Interviewer: The target is a DUF1292 domain-containing protein from Gammaproteobacteria: MKSVPKTGLYLSTKKVKGMRLVVEDVFAEEGDDFYLVNVIDEASKDDFSAMGDEMDGEQWEALVAEYGLVHQG

The starting binder is an antibody Fv: VH: EVQLVESGGGLVQPGRSLRLSCTASGFSFSSALMSWVRQAPGKGLEWVAEIDIDNNEIHTEYAESVKGRFTISRDDSKSIVYLQMNSLRTEDTALYYCTRVVNRLILLDVSGAIFMDVWGKGTTVTVSS VL: DIQMTQSPSSVSASVGDRVTITCRASQSISSYLNWYQQKPGKAPKLLIYAASRLQSGVPSRFSGSGSGTDFTLTISSLQPEDFASYFCQQTKSDVFTFGGGTKVEME

How does it sit?

Designer: It has no reliable predicted pose. Structures and binding effects here are all computed, presumably sensible guesses rather than measurements. Numbering runs sequentially along each chain, not by an antibody scheme.

Interviewer: What does VH R104->E + G112->I do?

Designer: Neither CDR-H3 residue has assignable contacts yet. Predicted binding is reduced. One edit reverses a charge and the other adds bulk, but without a pose the cause is unclear.

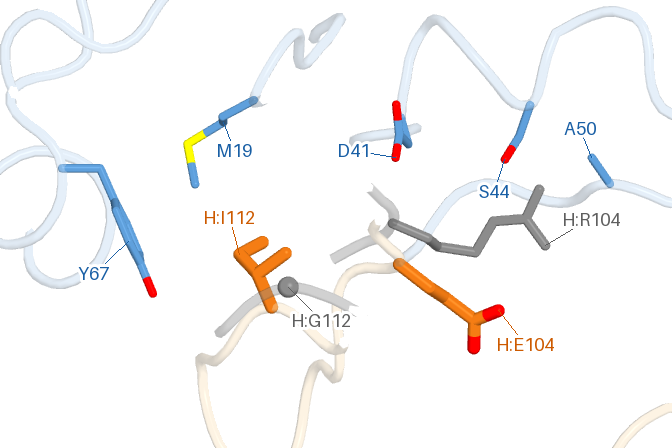
VH R104->E + G112->I beside target M19, D41, S44 and Y67, with old side chains gray, new ones orange and target residues blue. In every panel, a dashed line is a polar contact in that particular model; the discussion ignores those that don't recur across predictions.

Interviewer: And VH L33->W + N55->D + N103->H, again from the start?

Designer: These span all three VH binding loops, with partners unknown. The variant is expected to be a weaker binder. It also lacks a settled pose, so contacts explain nothing.

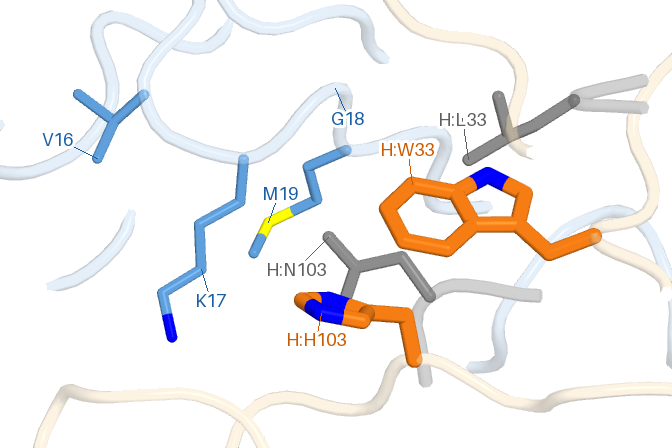
VH N103->H and L33->W near target V16, K17, G18 and M19.

Interviewer: What about VH L33->W + V102->Y?

Designer: Two aliphatic residues with uncertain contacts become aromatic. That is predicted to be harmful. The rings may be too bulky, though there is no dependable structure to check.

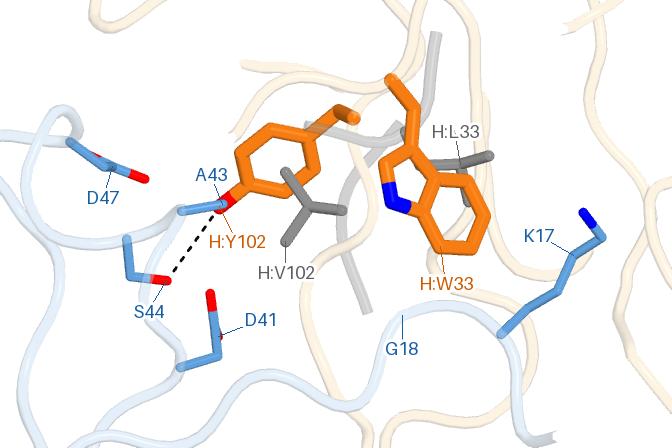
VH V102->Y + L33->W near target K17, G18, D41 and A43.

Interviewer: And VH G112->S + VL D94->G?

Designer: Neither has a known partner. Predicted binding is essentially unchanged, so the start stays. A pose does emerge: VH S112 grazes target M19 and Y67, and the VL G94 backbone hydrogen-bonds to target K17. These contacts apparently add little.

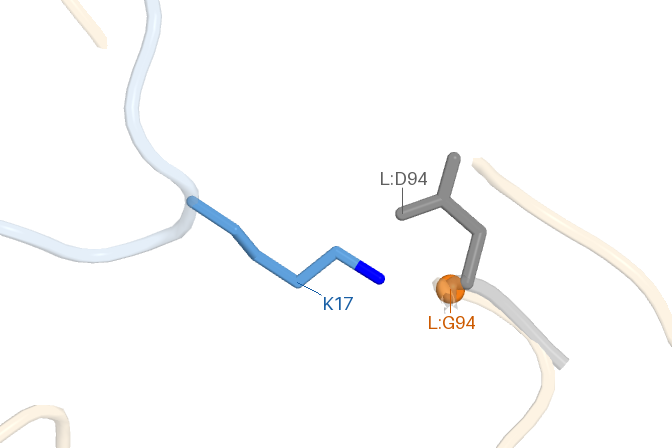
VL D94->G beside target K17.

Interviewer: What happens with VH I106->V + L107->K?

Designer: These hydrophobic CDR-H3 neighbors have no defined contacts in the start. Predicted binding is improved, making this the best design so far. VH V106 only brushes target D53. VH K107 lies against target D53 and M55, hydrogen-bonding to D53 through its own backbone and also to the backbone of target E54. Lysine plausibly suits this acidic strand better than leucine, although the edits aren't separated.

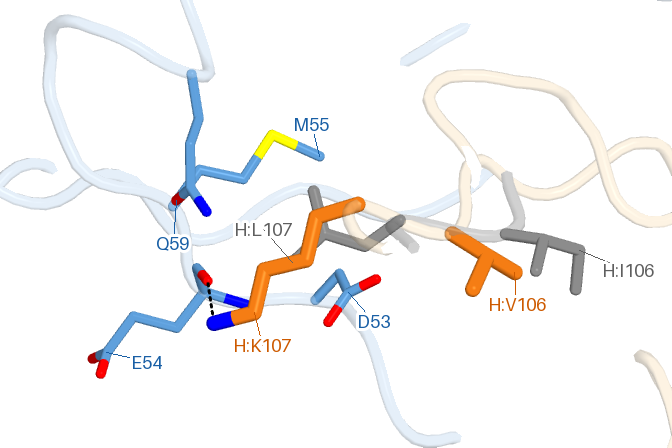
VH L107->K + I106->V near target D53, E54, M55 and Q59.

Interviewer: Building on that, VH R100->Y + V106->I + G112->Q?

Designer: VH R100 hydrogen-bonds to the backbone of target A43, while VH V106 and G112 lightly touch target D53 and Y67, respectively. The combination is predicted to destabilize the complex. The pose becomes uncertain, perhaps partly through loss of the arginine's bond.

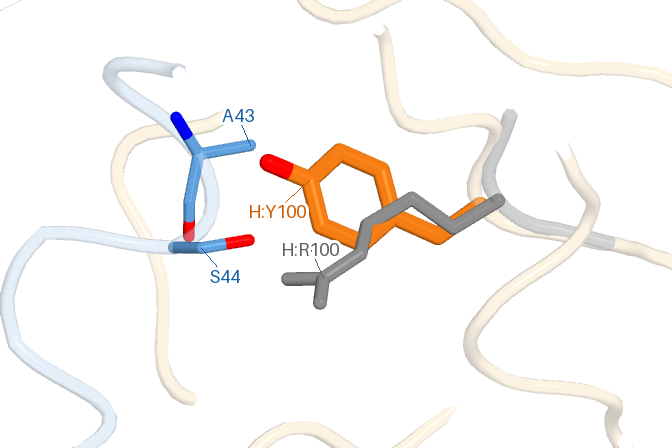
VH R100->Y near target A43 and S44, with the variant overlaid on the earlier pose.

Interviewer: How about VH E57->D + VL R53->H?

Designer: Both form salt bridges, VH E57 with target K15 and VL R53 with target D53. The pair is predicted to be harmless, but isn't kept. The shorter acid still reaches target K15, while the histidine finds no steady partner. A new hydrogen bond from VH N55 to target R20 may compensate.

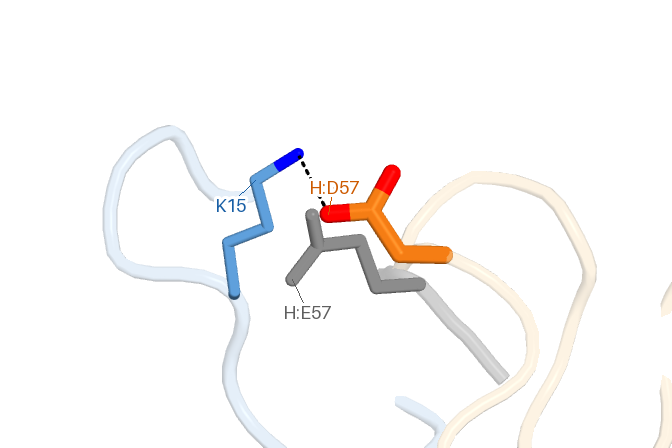
VH E57->D beside target K15.

Interviewer: And VH F27->L + R100->G?

Designer: VH F27, in CDR-H1, grazes target A43, the helix residue whose backbone VH R100 bonds to. This is expected to be a much weaker binder. No clear pose remains. Glycine removes the side chain and may loosen the base of CDR-H3, while leucine may support CDR-H1 less well.

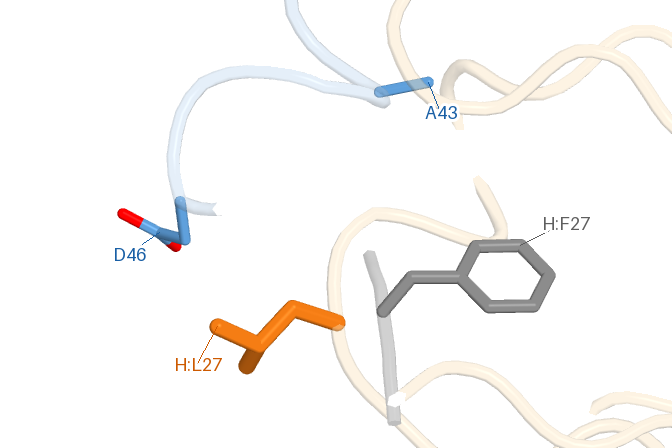
VH F27->L near target A43 and D46, with the variant overlaid on the earlier pose.

Interviewer: What of VH R104->M + VH K107->T + VL R53->N?

Designer: VH R104 makes a salt bridge to target D41 and a hydrogen bond to target S44. The other two engage target D53. Predicted binding is reduced, and the placement turns unreliable. Removing three positive charges facing an acidic surface is the likely cause.

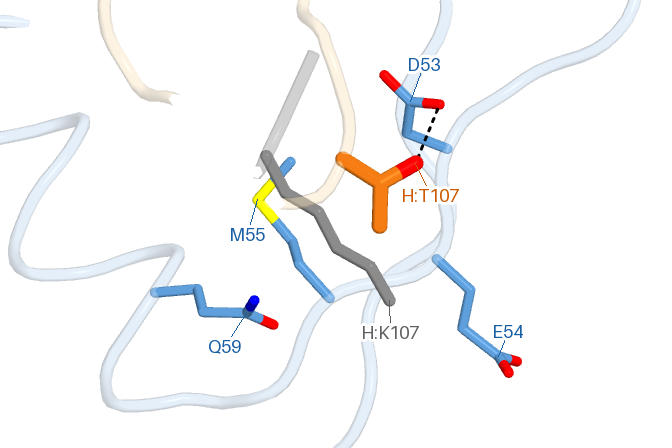
VH K107->T near target D53, E54, M55 and Q59.

Interviewer: And VH G112->D + VL R53->T + VL D94->Y?

Designer: VH G112 just reaches target Y67, while VL R53 and D94 form salt bridges with target D53 and K17, respectively. The set is predicted to stabilize the complex and is carried forward. VH D112 rests against target M19 and Y67, hydrogen-bonding to the tyrosine through both backbone and side chain. VL T53 has no steady contact, and VL Y94 brushes target K17. Elsewhere, VH S31 bonds to target E42, VH R100 pairs with target D47, and VH N103 meets target M19. Together these gains seem to outweigh the lost bridges.

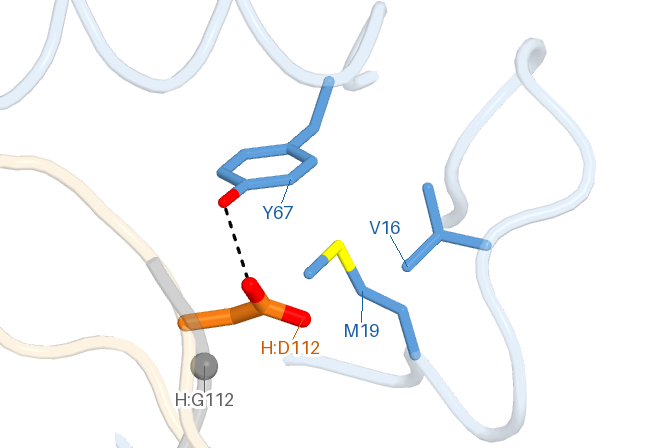
VH G112->D near target V16, M19 and Y67.

Interviewer: From there, VH S31->R + N103->S?

Designer: VH S31 sits against target E42 and A43, bonding to the glutamate. VH N103 bonds to the backbone of target K17 and touches target M19. The pair is predicted to be very harmful. The pose is no longer defined. Arginine may crowd the helix, and serine may fall short of the loop.

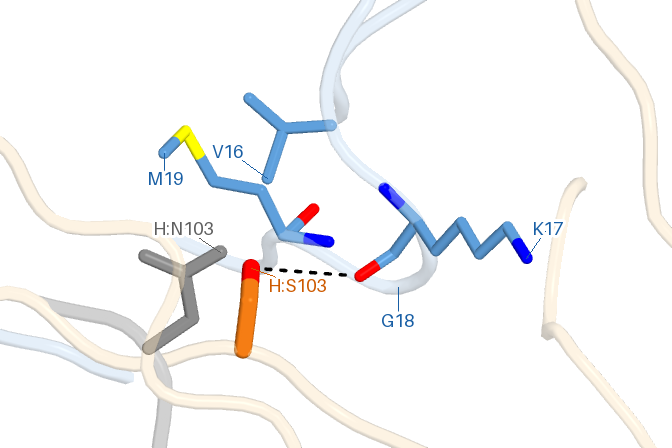
VH N103->S near target V16, K17, G18 and M19.

Interviewer: What about VH R100->K + N103->D?

Designer: VH R100 engages target D47 and the A43 backbone, and VH N103 holds target K17 and M19. Predicted binding is sharply reduced, with no trustworthy pose. Aspartate lacks the amide that can donate a hydrogen bond to a backbone carbonyl, and lysine lacks arginine's bonding geometry. Either could matter.

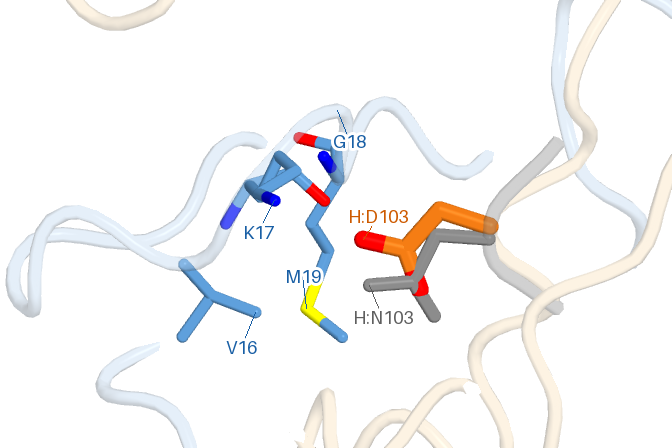
VH N103->D near target V16 through M19, with the variant overlaid on the earlier pose.

Interviewer: And VH V110->E + VL T53->R?

Designer: VH V110 leans on target A62 and L63 in a helix, and VL T53 has no stable partner. This is expected to be a stronger binder and becomes the best design so far. VL R53 regains its bridge to target D53, while VH E110 skims target Q59, A62, L63 and E66. VH R104 adds contact with target I40, but VH S31 loses its bond to target E42 and VH R100 its bridge to target D47. The restored bridge may help, as may the end of a close like-charge approach between VH D117 and target D47.

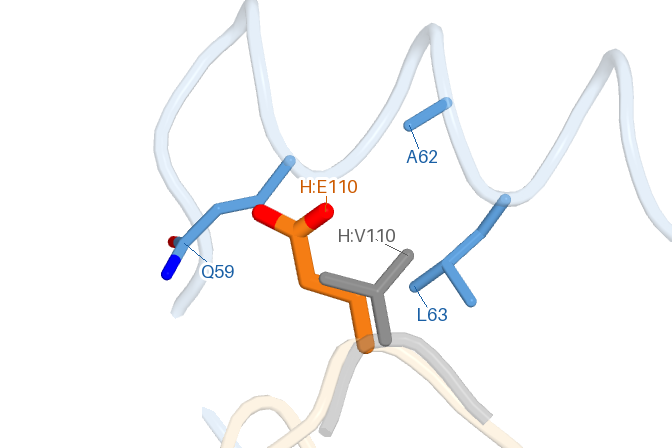
VH V110->E near target Q59, A62 and L63.

Interviewer: On that design, VH L33->W + N55->D + K107->L?

Designer: VH L33 lies against target K17 and G18. VH N55 touches target L11 and bonds to target R20, and VH K107 holds target D53 through M55. The edits are predicted to destabilize the complex greatly, leaving no convincing pose. Leucine gives up lysine's charge and side-chain bonding, and tryptophan may crowd the target loop.

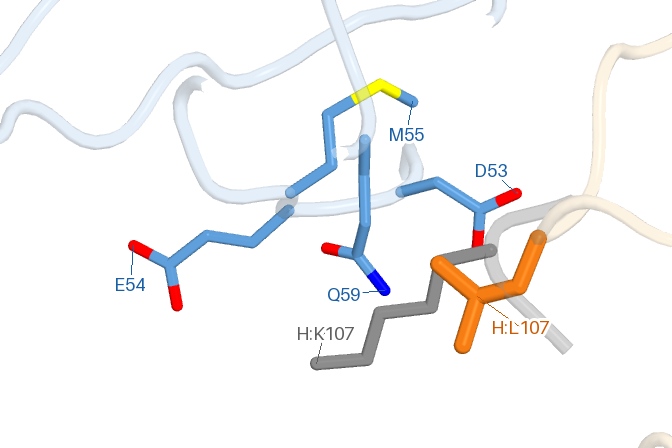
VH K107->L near target D53, E54, M55 and Q59.

Interviewer: How does VH E50->A + D112->G fare?

Designer: VH E50 forms a salt bridge with target K17, and VH D112 engages target M19 and Y67. Predicted binding is greatly reduced. The pose becomes doubtful, probably because two separate polar anchors disappear together.

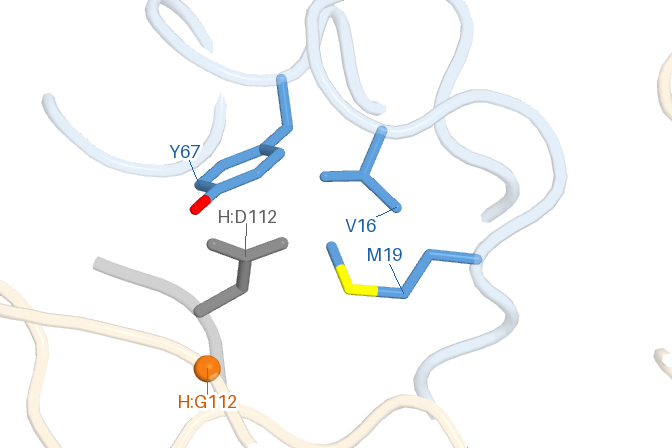
VH D112->G near target V16, M19 and Y67.

Interviewer: And VH I53->N + S111->V?

Designer: VH I53, in CDR-H2, covers target G18 and R20, while VH S111 grazes target L63 and Y67. The variant is expected to be a far weaker binder. VH N53 has no lasting contact, and VH V111 only brushes target Y67. VH D52, N55 and N56 lose interactions with target K17, R20 and K15, respectively, though VH S31 gains target R20 and VH N103 gains target G18. The isoleucine may help seat CDR-H2 as a whole.

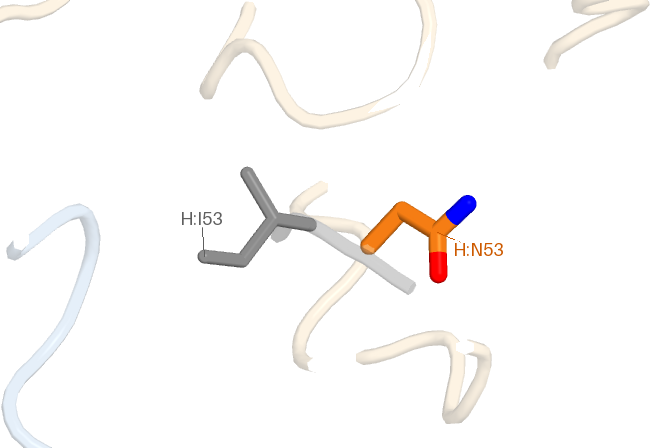
VH I53->N, with the old binder overlaid on the new pose and no target residue near enough to draw.

Interviewer: What about VH S31->T + N56->E?

Designer: VH S31 rests on target E42 and A43. VH N56 touches target K15 and bonds to the backbone of target V16. This is predicted to be highly harmful. VH T31 meets target R20 instead, and VH E56 has no steady partner. VH I53 leaves target G18 and R20, and VH N55 loses its bond to that arginine. The interface seems to shift, and either edit could be responsible.

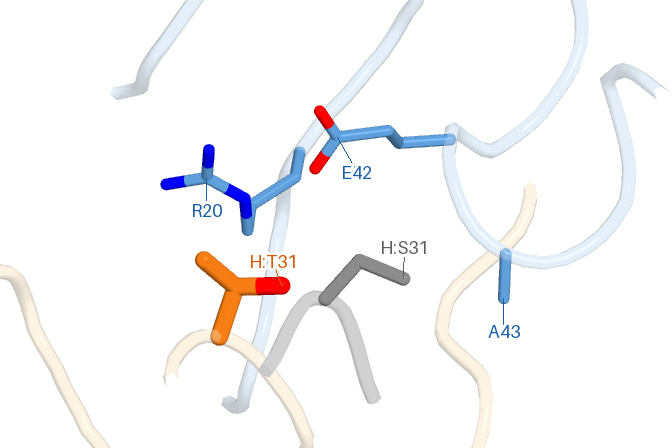
VH S31->T near target R20, E42 and A43.

Interviewer: Which design comes out best overall?

Designer: The one carrying VH I106->V + L107->K + V110->E + G112->D and VL D94->Y, with VL R53 as in the start. It has a confidently modelled interface and is expected to be a much stronger binder than the starting design.

Its sequence is: VH: EVQLVESGGGLVQPGRSLRLSCTASGFSFSSALMSWVRQAPGKGLEWVAEIDIDNNEIHTEYAESVKGRFTISRDDSKSIVYLQMNSLRTEDTALYYCTRVVNRLVKLDESDAIFMDVWGKGTTVTVSS VL: DIQMTQSPSSVSASVGDRVTITCRASQSISSYLNWYQQKPGKAPKLLIYAASRLQSGVPSRFSGSGSGTDFTLTISSLQPEDFASYFCQQTKSYVFTFGGGTKVEME

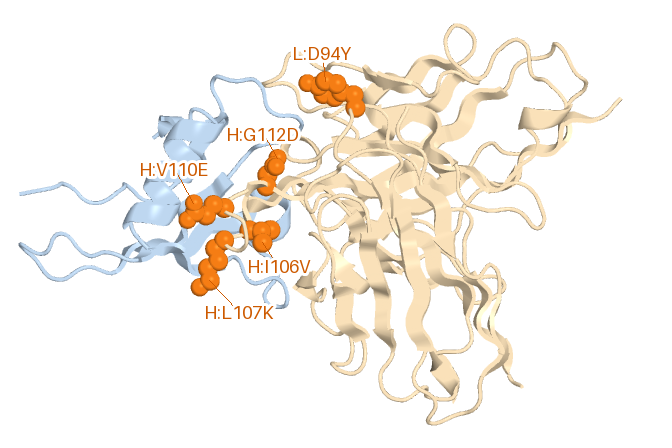
The final complex, with the target pale blue, the binder pale orange and side chains that differ from the start as orange spheres.

Interviewer: What does this target want from a binder?

Designer: The predictions favor positive side chains against its acidic strands: VH R104 at target D41, and VH K107 and VL R53 at target D53, though the VL arginine can be lost when other contacts form. They place hydrophobic VH L105 against target L21, M55, L63 and Y67, and favor a short hydrogen-bond acceptor, VH D112, beside that tyrosine.

Along the target's K15 to R20 loop, they favor acids at VH 50 and 57 for the lysines, aliphatic residues at VH 33 and 53, and hydrogen bonds from VH D52, N55, N56 and N103. Small VH S31 and long VH R100 meet the helix at target A43.

They disfavor variants that put tryptophan at VH 33, enlarge VH S31, replace VH R100, I53 or those asparagines, or strip several charged anchors at once. Because every step combines edits, each single-position preference remains an inference.